A minibinder for a ricin B lectin domain

The target is a ricin B lectin domain-containing protein from Agaricomycetes, possibly just one domain of it: MPIATGLYIIKNVKQTNIAALADPNDGSPLAANARSYGDDEKWNVSLLGNGKYTIRNLQQASFANAGNRASAGATVEGRAQQQQWEIQETRVKGQYTIATTDSRIYWGLADDQPGTPIELSTSATDTRNWWSFERA

The starting binder has 82 residues: NEEELLEEIAAFLQEMVDELMEAEDPLEKLKEIYERVKKKLEENPDSDELKWVYYLIADYFSGRTDYSIEDVKQIMKGVVEQ

The site spans target strands bearing Leu7, Asn44 to Leu48, Thr54, Arg56 and Phe63, plus nearby loops, including Ala80 to Gln82. From the binder's third helix, Trp52 lies against target Thr5 to Leu7, Asn44 and Val45, and Asp59 forms a salt bridge with target Arg56. Binder Tyr67, in the next loop, and Ile75, in the fourth helix, meet target Leu48.

Every structure and binding outcome here is computed, not measured. Each candidate makes replacements in the baseline, the best binder so far, and they carry forward only if it becomes the new baseline.

The first candidate changes leucine 56 to alanine and isoleucine 75 to valine, and predicted binding goes down sharply. In the baseline, Leu56 only grazes target Arg56, while Ile75 rests on target Ser46 and Leu48. Both replacements remove hydrophobic bulk, but the candidate cannot be placed reliably on the target, so the cause remains open.

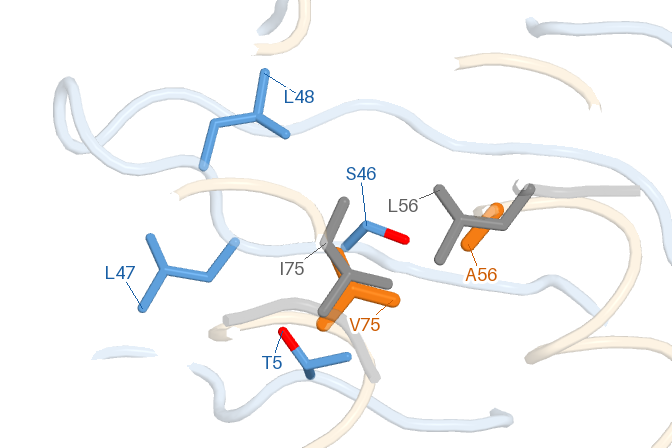
Isoleucine 75 to valine and leucine 56 to alanine, with old side chains gray, new ones orange, and target Thr5 and Ser46 to Leu48 blue. In every panel, a dashed line is a polar contact in that particular model; the discussion ignores those that don't recur across predictions.

From what the model says, changing tyrosine 55 to valine and leucine 56 to phenylalanine likely diminishes binding greatly. Tyr55 originally lies against target Arg56, and no dependable complex emerges afterward. Valine's poor fit to helices or crowding by the new ring could be responsible.

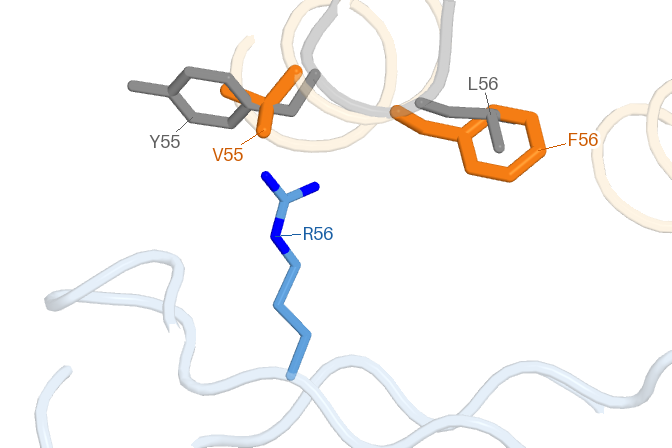
Tyrosine 55 to valine and leucine 56 to phenylalanine, overlaid on the earlier pose beside target Arg56.

My guess from the prediction is that changing aspartate 48 to asparagine, aspartate 66 to glutamate and glutamine 82 to asparagine leaves binding about unchanged. Asn48 removes a like charge near target Asp39 but loses target Leu58, and Glu66 gains a hydrogen bond to target Gln81. The binder's terminal Asn82 trades target Gly6 and Leu7 for Ala4 and Arg135. Gains and losses may cancel, and the baseline stays.

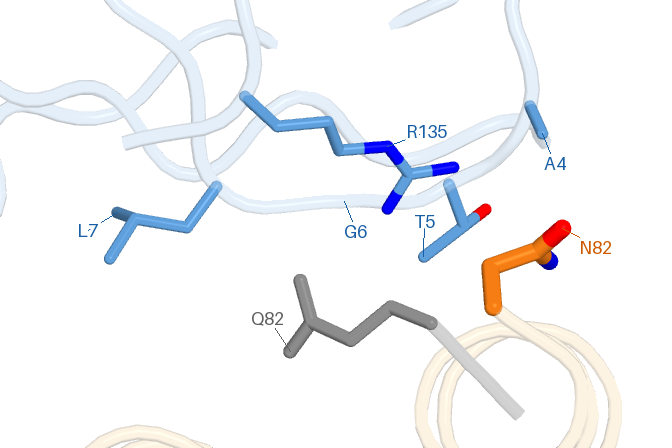
Glutamine 82 to asparagine, with target Ala4 to Leu7 and Arg135.

With tyrosine 55 to phenylalanine and arginine 64 to tyrosine, modelled affinity seems lower than the baseline's. Phe55 still meets target Arg56. Where Arg64 only skims the target, Tyr64 rests on its Ala80 and makes backbone hydrogen bonds to its Gln81 and Gln82. These contacts do not explain the decline.

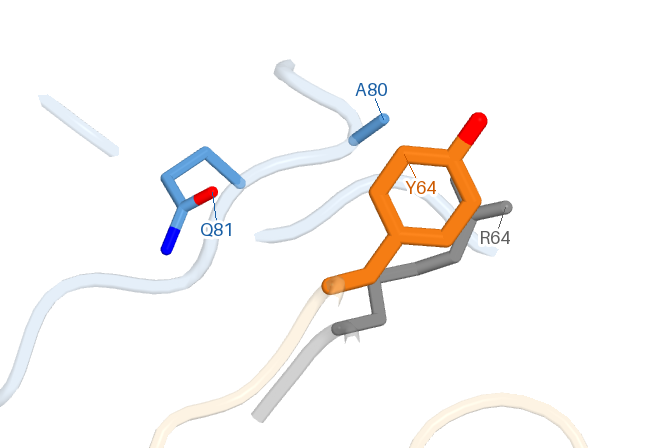
Arginine 64 to tyrosine, with target Ala80 and Gln81.

With threonine 65 to valine and glutamine 74 to methionine, the binder is expected to bind much more tightly. Loop residue Val65 keeps threonine's contacts with target Phe63 and Gln82, offering a methyl in place of a hydroxyl. Met74 settles onto target Leu47, Leu48 and Gly49, which glutamine hardly reaches, and binder Asp71 gains contact with that Leu48. Better nonpolar packing at either position could account for the gain. Both replacements enter the baseline.

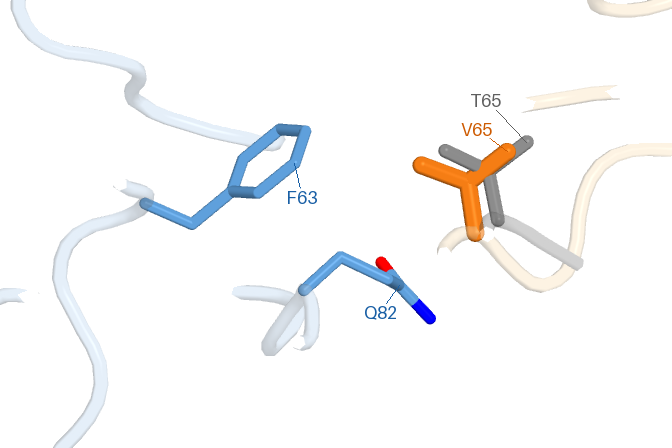
Threonine 65 to valine, with target Phe63 and Gln82.

On changing tyrosine 55 to glutamate and arginine 64 to glutamine, predicted binding goes down. Despite its opposite charge, Glu55 does not keep tyrosine's contact with target Arg56. Gln64 bonds to the backbone of target Ala80 but lacks the backbone hydrogen bonds to target Gln81 and Gln82 that Arg64 makes in the current baseline. Either loss may matter.

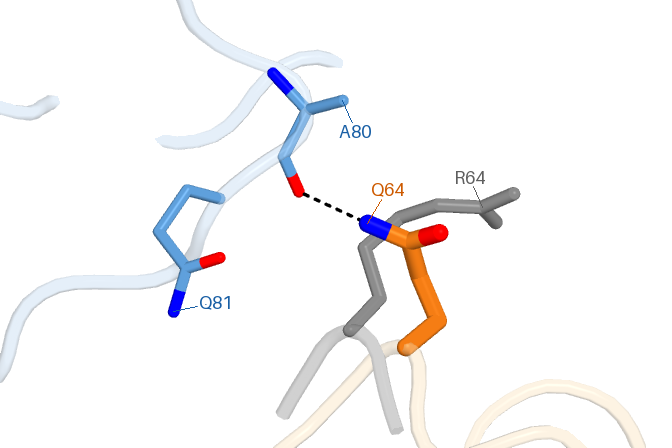
Arginine 64 to glutamine, with target Ala80 and Gln81.

The model says that changing tyrosine 67 to leucine and isoleucine 75 to serine likely diminishes binding severely. Both original residues cover target Leu48, and Tyr67 also hydrogen-bonds to target Thr54. The candidate has no trustworthy placement, plausibly because the smaller side chains give up that cover and bond.

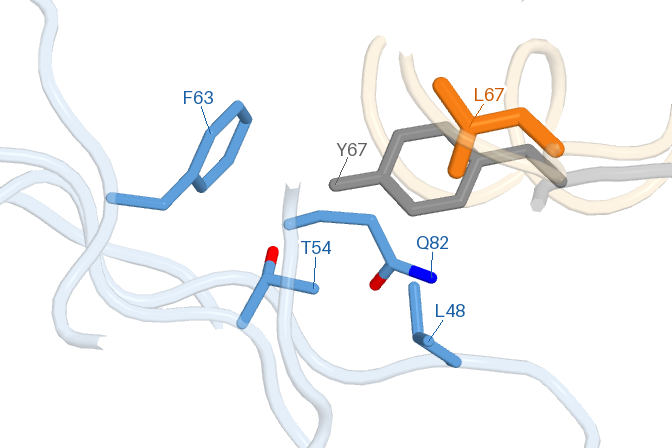
Tyrosine 67 to leucine, overlaid on the earlier pose with target Leu48, Thr54, Phe63 and Gln82.

My reading of the prediction is that changing tryptophan 52 to phenylalanine and arginine 64 to methionine weakens binding greatly. The smaller ring keeps target Gly6 and Asn44 but loses Thr5, Leu7 and Val45. Met64 still touches target Ala80, without the neighboring backbone hydrogen bonds. New salt bridges elsewhere apparently cannot compensate.

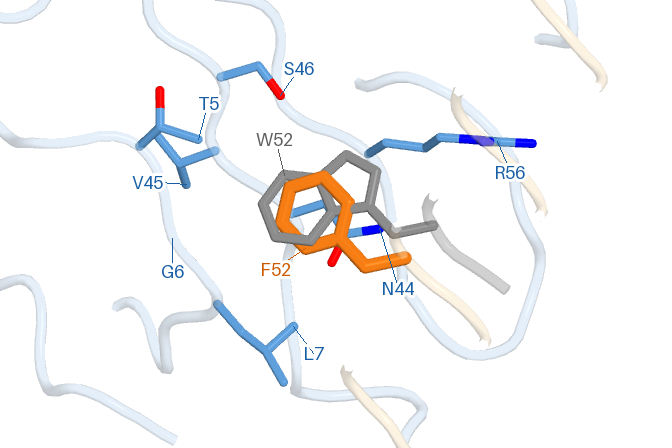
Tryptophan 52 to phenylalanine, with target Thr5 to Leu7 and Asn44 to Ser46.

For aspartate 71 to histidine, methionine 74 to phenylalanine and glutamine 82 to asparagine, computed affinity seems far below the baseline's. Asp71 normally bonds to the backbone of target Gly49, beside the patch Met74 covers. Rigid rings may fit poorly there, though no reliable complex is available to show it. Asn82 appears earlier in a neutral candidate, making it a less likely cause.

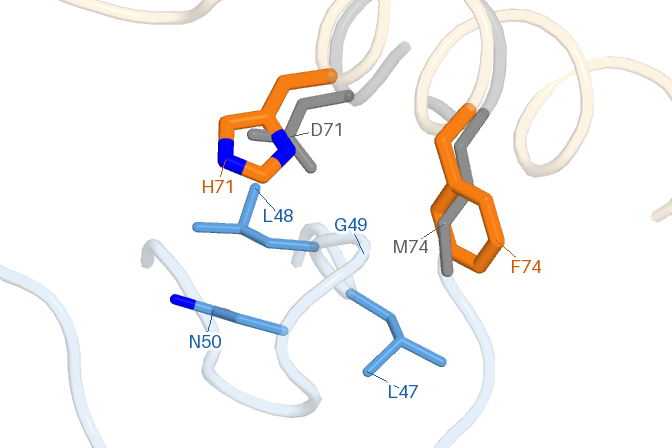
Methionine 74 to phenylalanine and aspartate 71 to histidine, with target Leu47 to Asn50.

With glutamate 7 to arginine and tyrosine 55 to leucine, the binder is expected to bind more tightly. Position 7, in the first helix, has no lasting target contact before or after. Leu55 preserves the packing on target Arg56, and binder Arg64 gains a hydrogen bond to the backbone of target Ala80. Leucine's preference for helices may help, but its effect is not isolated. Both replacements carry forward.

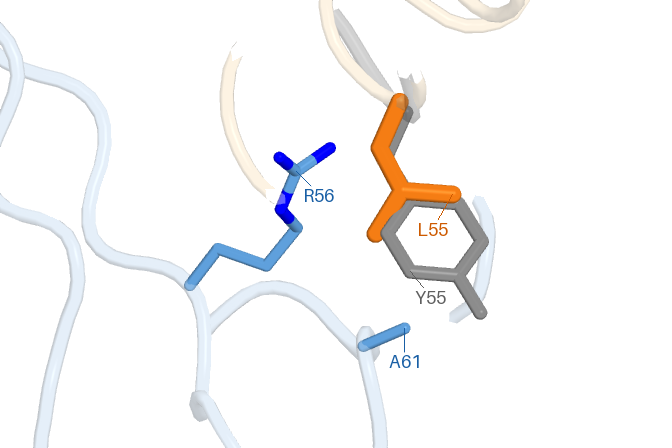
Tyrosine 55 to leucine, with target Arg56 and Ala61.

What happens with isoleucine 75 to valine and glycine 78 to arginine is that predicted binding falls steeply. Val75 keeps target Ser46 but no longer reaches Leu48. Arg78 leans on target Thr5, which glycine only brushes, while binder Met74 loses target Leu47. Thinner coverage of these leucines may outweigh the additions.

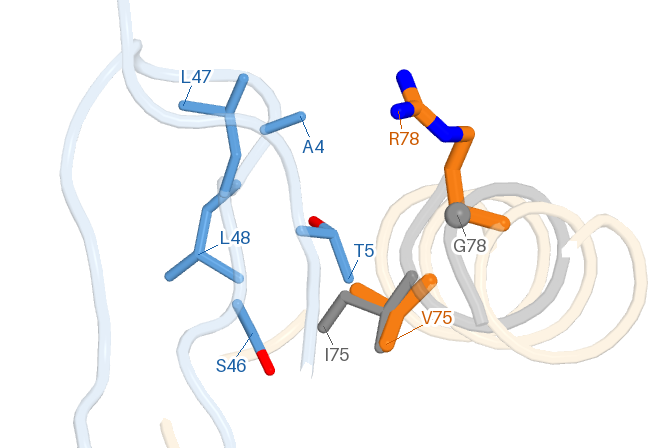
Isoleucine 75 to valine and glycine 78 to arginine, with target Thr5 and Ser46 to Leu48.

According to the model, changing tryptophan 52 to valine and isoleucine 75 to glutamine likely diminishes binding greatly. Of tryptophan's broad footprint, Val52 retains only target Asn44. Gln75 hydrogen-bonds to target Ser46 but leaves Leu48, suggesting that polar contacts are a poor exchange for the lost packing.

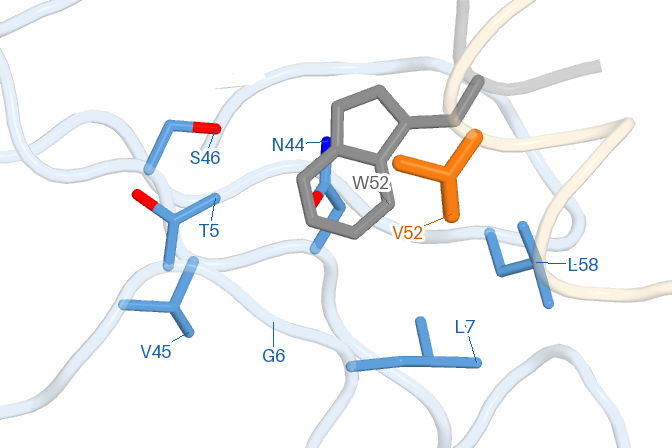
Tryptophan 52 to valine, with target Thr5 to Leu7, Asn44 to Ser46 and Leu58.

My guess, given the prediction, is that changing alanine 11 to serine, serine 62 to alanine and glutamate 70 to serine strengthens binding. These positions, in the first, third and fourth helices, stay clear of steady target contact in both versions. Binder Asp59 gains packing on target Phe63, while Arg64 loses its bond to target Ala80. The contacts offer no clear explanation, and the effect may be indirect. All three join the baseline.

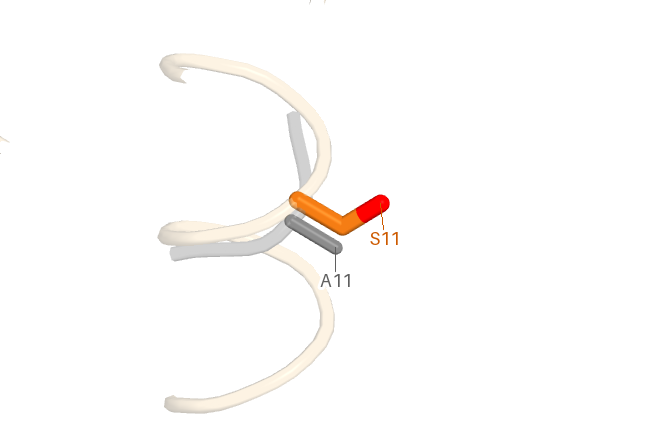
Alanine 11 to serine, with no target residue near enough to draw.

With aspartate 48 to isoleucine and glutamine 82 to lysine, modelled affinity appears far lower than the baseline's. Ile48 removes the like charge near target Asp39 and adds contact with target Leu7. Lys82, however, gives up glutamine's packing on target Gly6 and its hydrogen bond to the Leu7 backbone, perhaps loosening the binder's end.

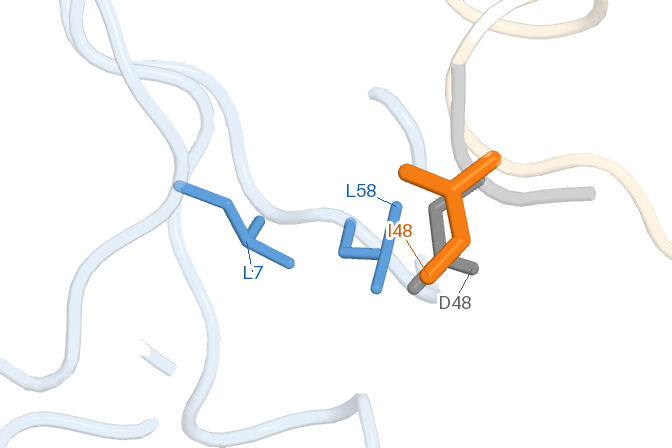
Aspartate 48 to isoleucine, with target Leu7 and Leu58.

With valine 65 to serine, aspartate 66 to leucine and glycine 78 to histidine, the binder is expected to bind much less tightly. Ser65 hydrogen-bonds to target Gln82 but abandons Phe63. Leu66 and His78 make closer contact with target Gln82 and Thr5, respectively, yet binder Met74 loses target Leu47 to Gly49. The missing nonpolar contacts probably dominate.

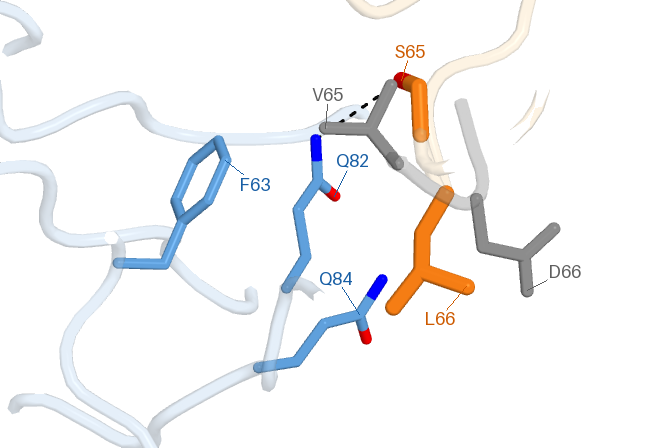
Valine 65 to serine and aspartate 66 to leucine, with target Phe63, Gln82 and Gln84.

On changing aspartate 48 to serine and leucine 56 to tryptophan, predicted binding drops sharply. Ser48 exchanges packing on target Leu58 for hydrogen bonds to target Asp39 and Lys42, while Trp56, like leucine, hardly meets the target. The binder shifts, possibly to accommodate the ring, and loses packing on target Thr5, Phe63 and Ala80.

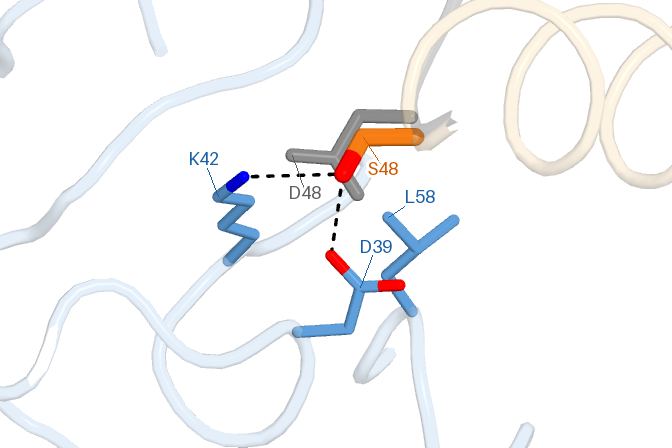
Aspartate 48 to serine, with the old binder overlaid on the new pose beside target Asp39, Lys42 and Leu58.

The model suggests that changing aspartate 59 to glutamate, arginine 64 to alanine and tyrosine 67 to phenylalanine diminishes binding greatly. Glu59 keeps the salt bridge to target Arg56 but loses Phe63, and Ala64 releases the target's Ala80 to Gln82 loop. Phe67 still covers target Leu48 and Thr54 but lacks the hydroxyl that bonds to the latter. Any of these losses could contribute.

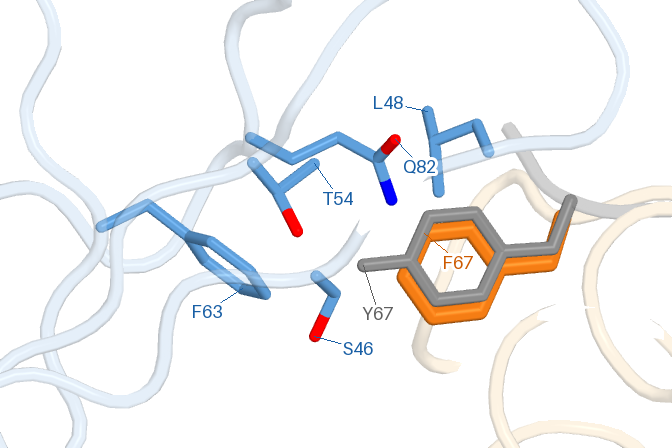
Tyrosine 67 to phenylalanine, with target Leu48, Thr54, Phe63 and Gln82.

My reading of the model is that changing tyrosine 67 to tryptophan and glutamine 82 to histidine weakens binding severely. Trp67 retains the packing but not the hydrogen bond to target Thr54. His82 bonds to target Arg135 instead of the Leu7 backbone. With packing largely preserved, the particular hydrogen bonds may be what counts.

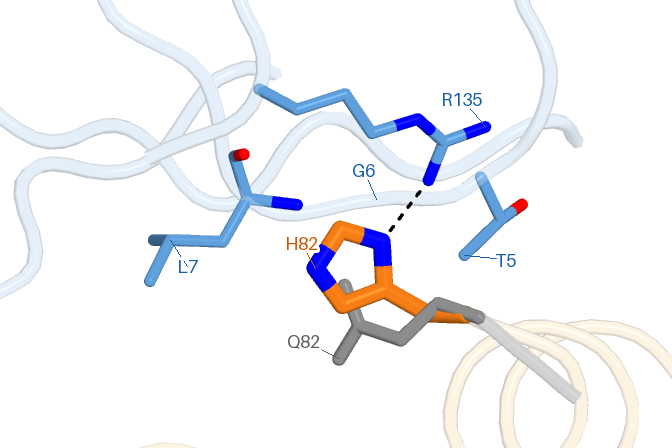
Glutamine 82 to histidine, with target Thr5 to Leu7 and Arg135.

For valine 65 to leucine and aspartate 66 to glutamate, computed affinity seems far below the baseline's. Leu65 keeps target Phe63 but loses target Gln82, which Glu66 now engages. Binder Arg64 loses its packing on target Ala80 and its bond to Gln81. Since Glu66 appears earlier in a neutral candidate, the larger leucine may be unsettling the loop.

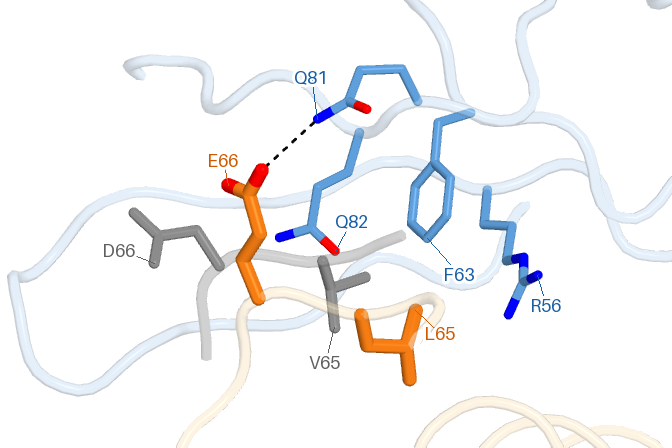
Valine 65 to leucine and aspartate 66 to glutamate, with target Arg56, Phe63, Gln81 and Gln82.

The best design overall is the thirteenth candidate, predicted to bind far better than the start: NEEELLREIASFLQEMVDELMEAEDPLEKLKEIYERVKKKLEENPDSDELKWVYLLIADYFAGRVDYSISDVKMIMKGVVEQ

It carries the replacements that give Arg7, Ser11, Leu55, Ala62, Val65, Ser70 and Met74.

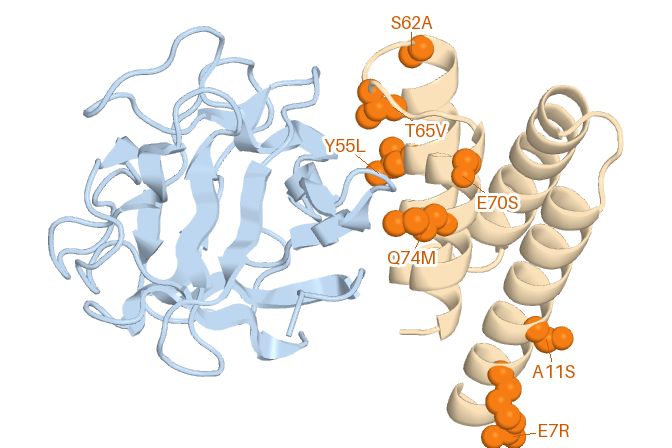
The final complex, with the target pale blue, the binder pale orange and side chains that differ from the start as orange spheres.

The predictions favor a binder with closely fitted nonpolar contacts: a broad tryptophan at 52 over target Gly6, Asn44 and Val45, leucine at 55 against target Arg56, compact valine at 65 on target Phe63, and methionine at 74 with isoleucine at 75 around target Leu48. They also favor keeping specific polar links, from Asp59 to target Arg56, the Tyr67 hydroxyl to target Thr54, and Asp71 and binder Gln82 to the target backbone at Gly49 and Leu7. Arginine at 64 suits the target's Ala80 to Gln82 loop.

Because replacements always come in groups, these preferences are inferences. The predictions argue against shrinking binder positions 52 or 75, making 65 or 75 polar, and putting bulky rings at 56 or 74. Extra salt bridges and hydrogen bonds repeatedly fail to rescue predicted binding when the established contacts are lost.